# Designing an antibody Fv against a bacterial ABM domain-containing protein

The target is a bacterial ABM domain-containing protein: MTVTRINQFKAAAGKEKDLLSFLHSLVPYISSSEGCLSCEVLQSKDNLDDFVVLEKWLSEESHQKSVENYPKENMQAAMALFAAPPKGGFFQS

The starting Fv, numbered sequentially along each chain: VH: EVQLVQSGAEVKKPGSSVKVSCKASGYTYGFSFISWVRQAPGQGLEWMGEIFDFFSVTYYAQKFQGRVTITADESTSTAYMELSSLRSEDTAVYYCARLEVSPDYQSIYWGQGTLVTVSS VL: NFMLTQPHSVSESPGKTVTISCTRSSGRFHDKDVQWYQQRPGSAPTTVIYRRKPNPSGVPDRFSGSIDSSSNSASLTISGLKTEDEADYYCQSLPNPKTPSVFGGGTKLTVL

Co-folded model of the target and the binder:
């Protein structure tokens, strides 16, 4: 069954542009991953430090494999851009 | 500052399993790497595996593949390591270590360690 | 698939500078950050170097880490050596995603 992954991020003070740039840099990787149907980066109109990444996948397993293959070094480096731990989960219609 | 508190020492028989917990306190989060490292008496540090708790993605050392299971419960800020089919050579202190990255600092914090003794 | 080699022991007098080496057996070391841990007898390890800078909270500036790509090694340097620095020291390297994390064998530092 297809699933939607929704991830919410809050940028650290002064890191809004850096976080946006990082999230956009993920789109080619996520979109080319096996089982990815779509990937979109959204920024809140009211709070410019709030972001959402909206992903559609053929399965949770496809998403899991994409995460497993992403370089840990890049993920660790991105953690410095957040004001708080991101939130995320899977949804279905 | 994050503190990691592990479950208490255990004495186990060969062939049984042990499950060690590692609870983070003083900080609420769900986007970190939690590693499990053991140290046999008089020996060095040995990496067993890790979990990225946000995605529940695990990585295991080949030596422990099939015997170790690492999990995390984000709602309680607790990670677990379960080691099955215990042998006497599994007697060690088991540590959790948690990567913390914030705008102000980056480090790895260690739990106090859990002694697991495997004896008949 | 690599090892990190450390000297088994080093010793130096108080006030002096000591350097502990960590040499990678294969693959390029300079492309990866290194962590260093201090472990006093009977205690859990503590992190003294995470990647490069800044030092973790509570770790004095006299502890520093470096990487030498020409020798494929990392070094922990402790200046102004104090008796409280007597401990075991471990290096660790971050692997590629599918490679297990690797610790060095550890170095016992004696302050004489």
């Amino acid at each position: 069954m297809t699933v939607t992954r929704i991830n919410q991020f809050k940028a650290a003070a002064g890191k809004e542009k850096d976080l946006l740039s990082f999230l956009h840099s993920l789109v080619p990787y996520i979109s080319s991953s096996e089982g990815c149907l779509s990937c979109e980066v959204l920024q809140s109109k009211d709070n410019l430090d709030d972001f959402v990444v909206l992903e559609k996948w053929l399965s949770e397993e496809s998403h899991q494999k994409s995460v497993e293959n992403y370089p840990k070094e890049n993920m660790q480096a991105a953690m410095a851009l957040f004001a708080a731990p991101p939130k995320g989960g899977f949804f279905q219609s | 500052e994050v503190q990691l508190v592990q479950s208490g020492a255990e004495v186990k028989k060969p062939g049984s399993s042990v499950k060690v917990s590692c609870k983070a306190s003083g900080y609420t989060y769900g986007f970190s790497f939690i590693s499990w490292v053991r140290q046999a008496p008089g020996q060095g540090l040995e990496w067993m595996g890790e979990i990225f708790d946000f995605f529940s993605v695990t990585y295991y050392a080949q030596k422990f593949q099939g015997r170790v299971t690492i999990t995390a419960d984000e709602s309680t800020s607790t990670a677990y390591m379960e080691l099955s089919s215990l042998r006497s050579e599994d007697t060690a202190v088991y540590y959790c270590a948690r990567l913390e990255v914030s705008p102000d600092y980056q480090s790895i914090y260690w739990g106090q360690g859990t002694l697991v003794t495997v004896s008949s | 698939n690599f090892m990190l080699t450390q000297p088994h022991s080093v010793s130096e007098s108080p006030g002096k500078t000591v350097t502990i080496s960590c040499t990678r057996s294969s693959g390029r070391f300079h492309d990866k950050d290194v962590q260093w841990y201090q472990q006093r007898p009977g205690s859990a390890p503590t992190t003294v170097i995470y990647r490069r800078k800044p030092n973790p909270s509570g770790v004095p500036d006299r502890f520093s880490g470096s990487i030498d790509s020409s020798s494929n090694s990392a070094s922990l340097t402790i200046s102004g050596l104090k008796t409280e620095d007597e401990a075991d020291y471990y290096c660790q390297s971050l692997p590629n995603p599918k490679t297990p994390s690797v610790f060095g064998g550890g170095t016992k530092l004696t302050v004489l």

All structures and binding effects described here are computed predictions, not measurements.

Step 1. What happens with VH F31V/F54L and VL L94I? Prediction: the modelled interface deteriorates sharply, and the Fv cannot be placed reliably. In the starting design, our first reference, VH F31 in CDR-H1 rests on target M75, M79, F82 and P86, while VH F54 in CDR-H2 covers target N7, P86, K87 and G88. VL L94 only grazes the target. Smaller side chains may leave these surfaces poorly covered, though no single change can be blamed.

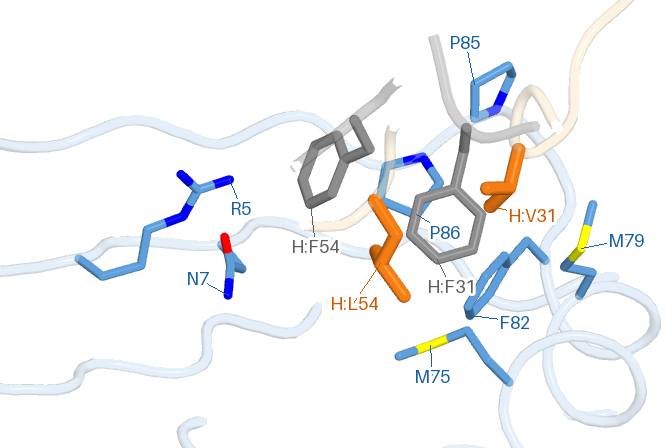
VH F31V/F54L laid onto the reference pose, with old side chains gray, new ones orange, and target R5, N7, M75, M79, F82, P85 and P86 blue. These views use one predicted model apiece and draw its polar contacts as dashes; a bond that most other predictions lack is treated as absent in the text.

Step 2. How does the Fv respond to VH Y59N and VL L94N? Prediction: binding is greatly reduced, with no dependable pose. VH Y59 in CDR-H2 lies against target K72, and VL L94 in CDR-L3 brushes target E73 and Q76. A short, polar asparagine probably cannot replace a ring lying along lysine's hydrocarbon stem, but the VL change may also contribute.

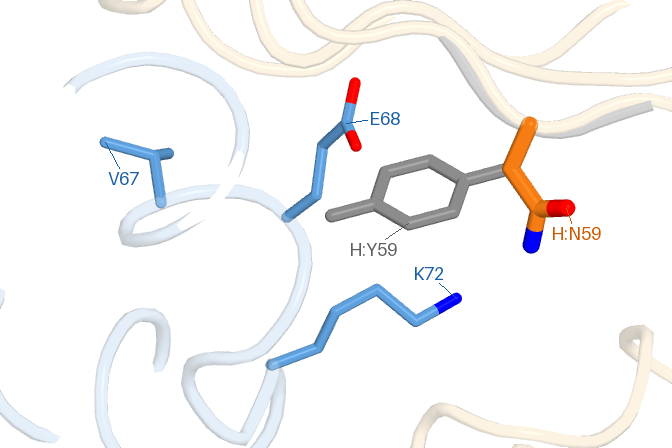
VH Y59N laid onto the reference pose, with target V67, E68 and K72.

Step 3. What does VH V57L do alone? Prediction: binding is strongly reduced, and the model finds no convincing placement. This CDR-H2 valine sits against V67 and E68 on a target helix. Leucine is also hydrophobic but reaches further and branches differently, which suggests that shape matters here.

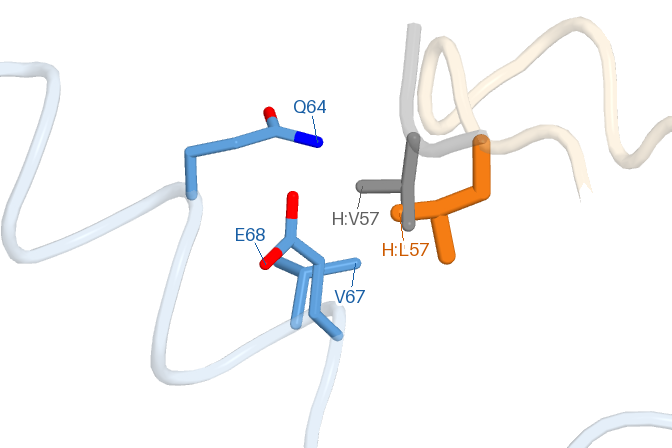
VH V57L beside target Q64, V67 and E68.

Step 4. What about VH F31M/F33Y with VL D33L? Prediction: the modelled interface improves. In CDR-H1, VH M31 keeps target M79, F82 and P86 but lets go of M75. The ring at VH 33 stays on target Q76 and trades K72 for M79. In CDR-L1, VL L33 meets target E73, where aspartate had no stable contact. Elsewhere, VH Y29 leaves target P85. Flexible methionine may suit the hydrophobic patch, and removing an acid near target E73 may ease repulsion, but the effects cannot be separated. All three changes enter the reference.

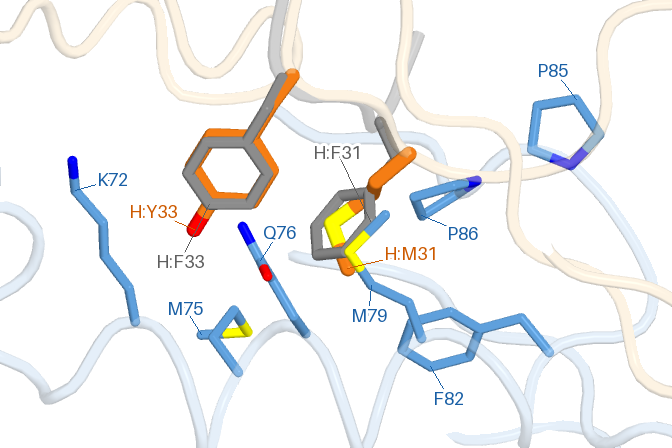
VH F31M/F33Y with target K72, M75, Q76, M79, F82, P85 and P86.

Step 5. How does VH G30M fare? Prediction: binding is reduced. The CDR-H1 glycine skims A84, P85 and P86 in a target loop, whereas methionine settles against P85. That firmer contact does not explain the loss; perhaps CDR-H1 benefits from glycine's backbone freedom.

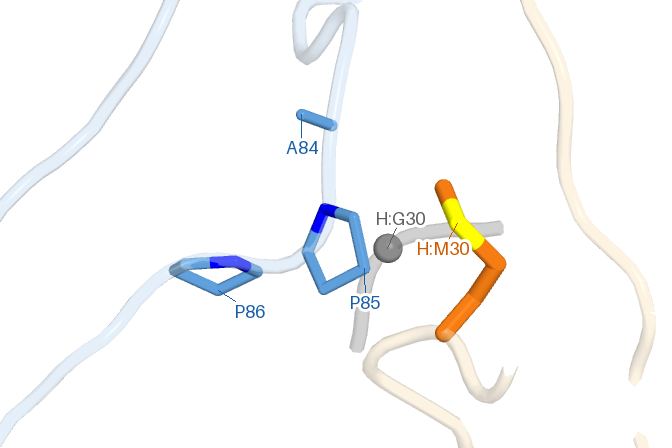
VH G30M near target A84, P85 and P86.

Step 6. What is the effect of VH E50Q? Prediction: the modelled interface deteriorates severely, leaving no trustworthy pose. VH E50 in CDR-H2 forms a salt bridge with target K72. Glutamine is nearly the same size but neutral, so the missing charge is the likely cause.

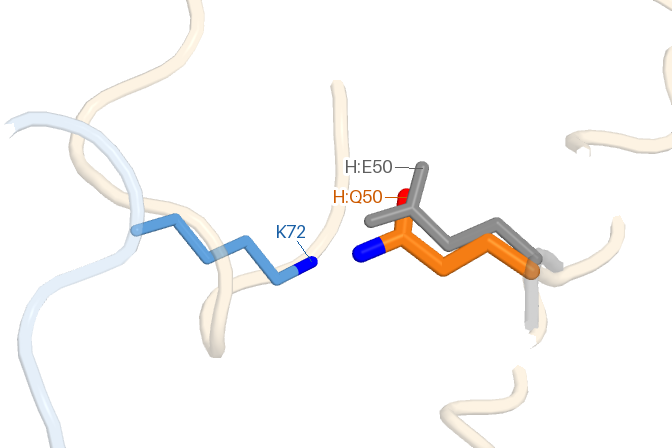
VH E50Q laid onto the reference pose, with target K72.

Step 7. What follows from VH P103I and VL P97L? Prediction: binding is greatly reduced, and the Fv's position becomes uncertain. In the reference, VH P103 in CDR-H3 touches target A12, and VL P97 in CDR-L3 lies against target N69, Y70 and P71. Replacing the prolines could loosen these loops or crowd the interface, and either change could be responsible.

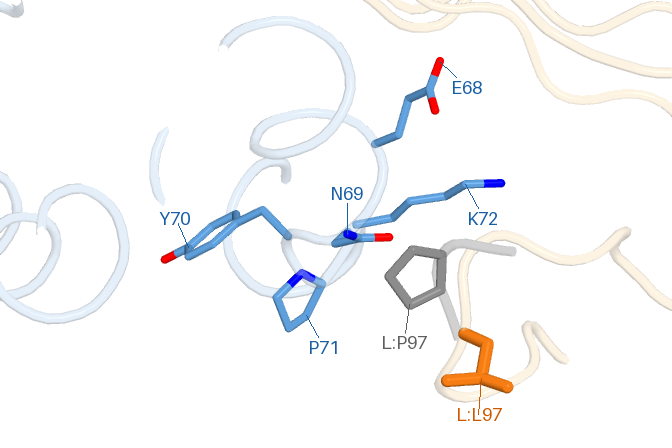
VL P97L with target E68, N69, Y70, P71 and K72.

Step 8. What does VH F52Y do? Prediction: the modelled interface deteriorates markedly, with no reliable complex. The CDR-H2 phenylalanine presses on target M75. Tyrosine adds only a hydroxyl, which may lack either room or a hydrogen-bond partner beside this nonpolar side chain.

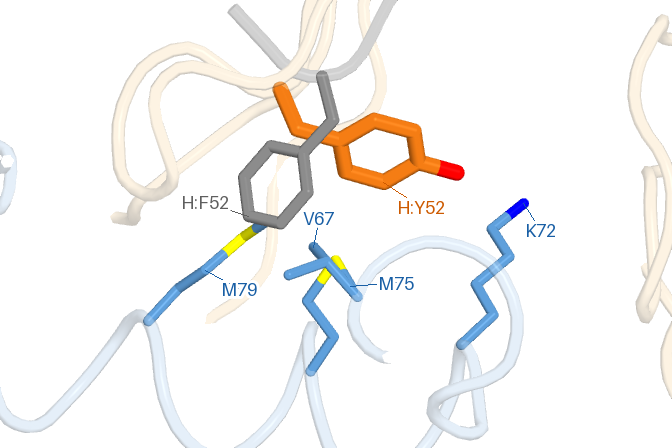
VH F52Y among target V67, K72, M75 and M79.

Step 9. How does VL L33N/P97S compare? Prediction: binding is essentially unchanged, and the reference stays. VL N33 only grazes target E73, where leucine rested against it, and VL S97 gives up proline's contacts with target N69, Y70 and P71. These VL contacts appear dispensable.

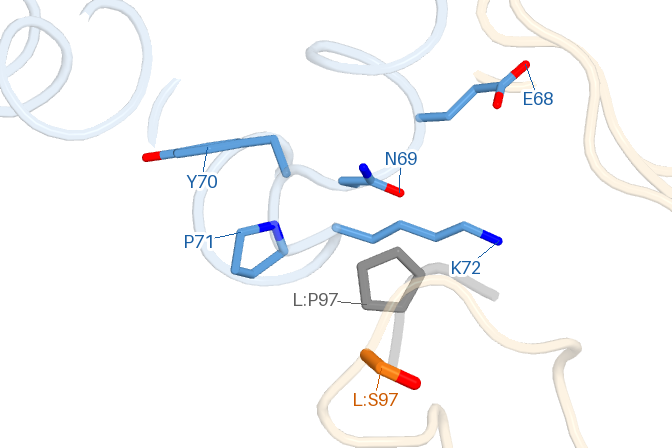
VL P97S beside target E68, N69, Y70, P71 and K72.

Step 10. And VL R52N/P97S? Prediction: binding is again about unchanged, so neither change is kept. VL 52 in CDR-L2 has no lasting target contact as either residue. VL S97 loses the proline's packing and just brushes target K72, while VL H30 gains a hydrogen bond to target E73, with no net benefit.

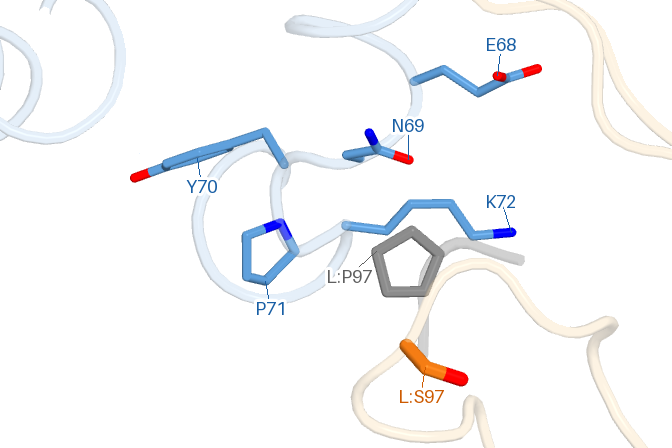
VL P97S with target E68, N69, Y70, P71 and K72.

Step 11. What happens with VH F52L and VL T99N? Prediction: binding is improved. VH L52 stays on target M75, and VL 99 in CDR-L3 has no stable contact before or after. Elsewhere, VH Y29 gains a backbone-to-backbone hydrogen bond with target A84, VH Y33 reaches target M75, and VH Y59 hydrogen-bonds to the backbone of target E68, although VH F55 loses target R5. Together with step 8, this suggests that a smaller nonpolar residue at VH 52 lets its neighbours settle, but the VL change may share the credit. Both join the reference.

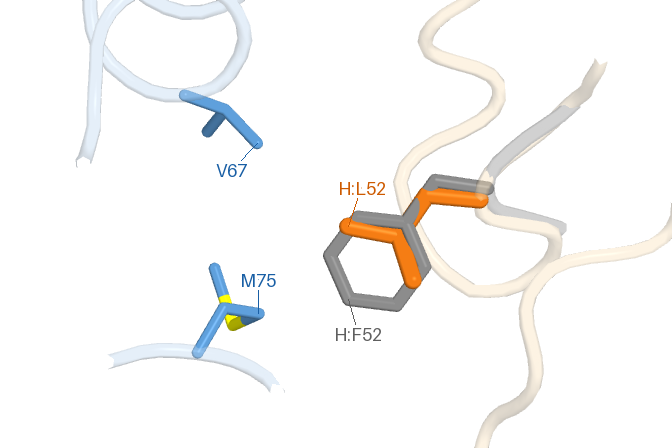
VH F52L next to target V67 and M75.

Step 12. What do VH S32R and VL K32R do together? Prediction: binding is sharply reduced, and no credible pose emerges. VH S32 in CDR-H1 lightly touches target M79, while VL K32 in CDR-L1 forms a salt bridge with target E73. A bulky charge beside the hydrophobic patch is a plausible problem, though the VL arginine might also disturb the bridge despite keeping its charge.

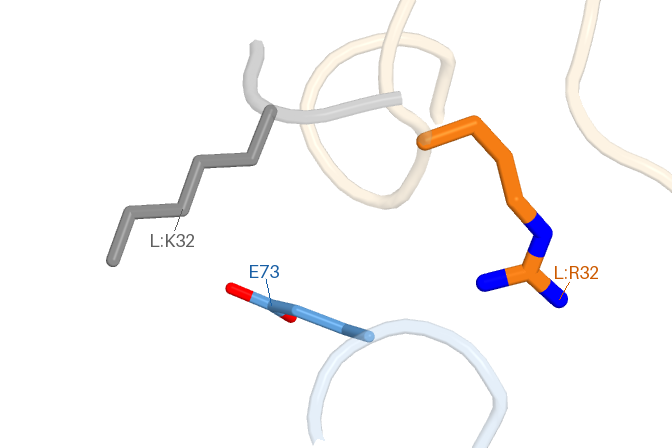
VL K32R laid onto the reference pose, with target E73.

Step 13. How does VH V101I fare? Prediction: the modelled interface improves. The CDR-H3 valine contacts target M79 and A80; isoleucine keeps both and also reaches Q76. Its extra carbon probably covers more of the helix face while preserving valine's branching near the backbone. This becomes the reference.

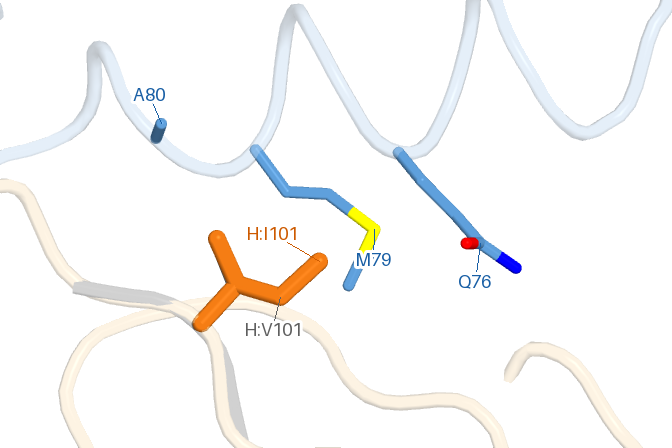
VH V101I with target Q76, M79 and A80.

Step 14. What comes of VH Y33W/S102T with VL P97S? Prediction: the modelled interface deteriorates substantially. VH W33 keeps target M75, Q76 and M79 and adds K72. VH 102 in CDR-H3 grazes target A80 either way, and VL S97 brushes target K72, where proline by now has no stable contact. VH F54 gains a backbone hydrogen bond to target R5, but the bonds from VH Y59 to target E68 and from VL Y50 to target Q76 disappear. The larger ring may displace its neighbours, though this step does not isolate it.

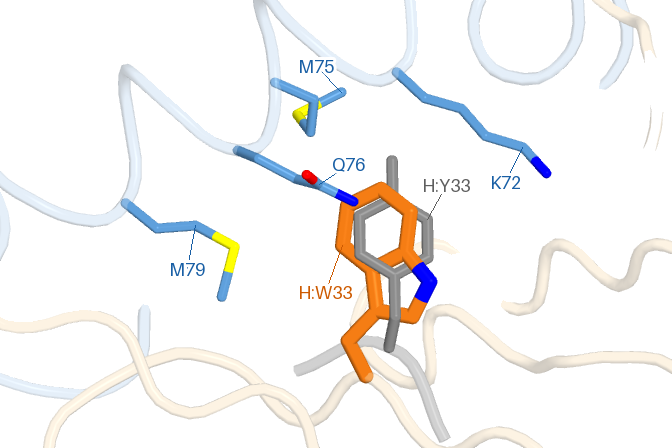
VH Y33W with target K72, M75, Q76 and M79.

Step 15. What about VH S102T with VL P100I? Prediction: binding is effectively unchanged, and the reference stands. VH T102 skims target A80 as serine does, and VL 100 in CDR-L3 makes no lasting contact in either form. Since VH S102T and VL P97S both appear in neutral variants, VH Y33W is the likeliest cause of the loss in step 14.

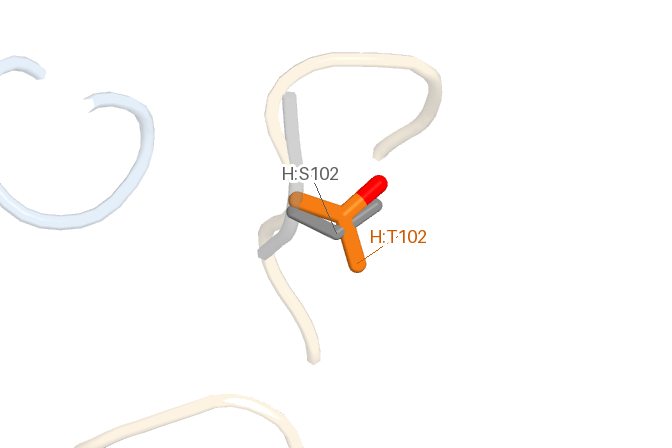
VH S102T, with no target residue close enough to draw.

The best design overall comes from step 13. It carries VH F31M/F33Y/F52L/V101I and VL D33L/T99N, with a confidently modelled interface and predicted binding greatly improved over the start.

Its sequence: VH: EVQLVQSGAEVKKPGSSVKVSCKASGYTYGMSYISWVRQAPGQGLEWMGEILDFFSVTYYAQKFQGRVTITADESTSTAYMELSSLRSEDTAVYYCARLEISPDYQSIYWGQGTLVTVSS VL: NFMLTQPHSVSESPGKTVTISCTRSSGRFHDKLVQWYQQRPGSAPTTVIYRRKPNPSGVPDRFSGSIDSSSNSASLTISGLKTEDEADYYCQSLPNPKNPSVFGGGTKLTVL

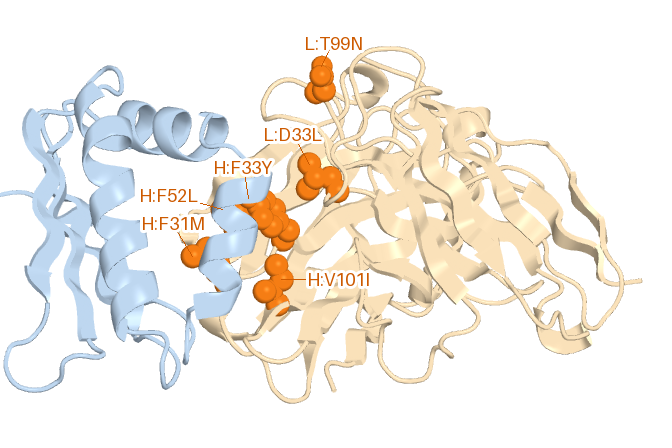
The final complex, with the target pale blue, the Fv pale orange and side chains that differ from the start as orange spheres.

The predictions favor a binder that covers target M75, M79, A80, F82 and P86 with closely fitting, mostly nonpolar side chains. VH does most of this work. Isoleucine is favored at VH 101 on its own evidence, while VH M31, Y33 and L52 are supported only as parts of combinations. Alongside them, aromatic VH F54 lies on the target's strands, and VH F55 and the compact V57 sit against target V67.

Among polar contacts, the predictions most clearly favor an acid at VH 50, opposite target K72. The final model also has hydrogen bonds from VH Y59 to the backbone of target E68, between the backbones of VH Y29 and target A84, and from VL Y50 and R51 to target Q76.

The changes to avoid, on these predictions, are neutralizing VH E50 and introducing methionine at VH 30, tyrosine at VH 52, leucine at VH 57 or, probably, tryptophan at VH 33. Size has to be judged site by site: one extra carbon improves predicted binding at VH 101 and greatly reduces it at VH 57.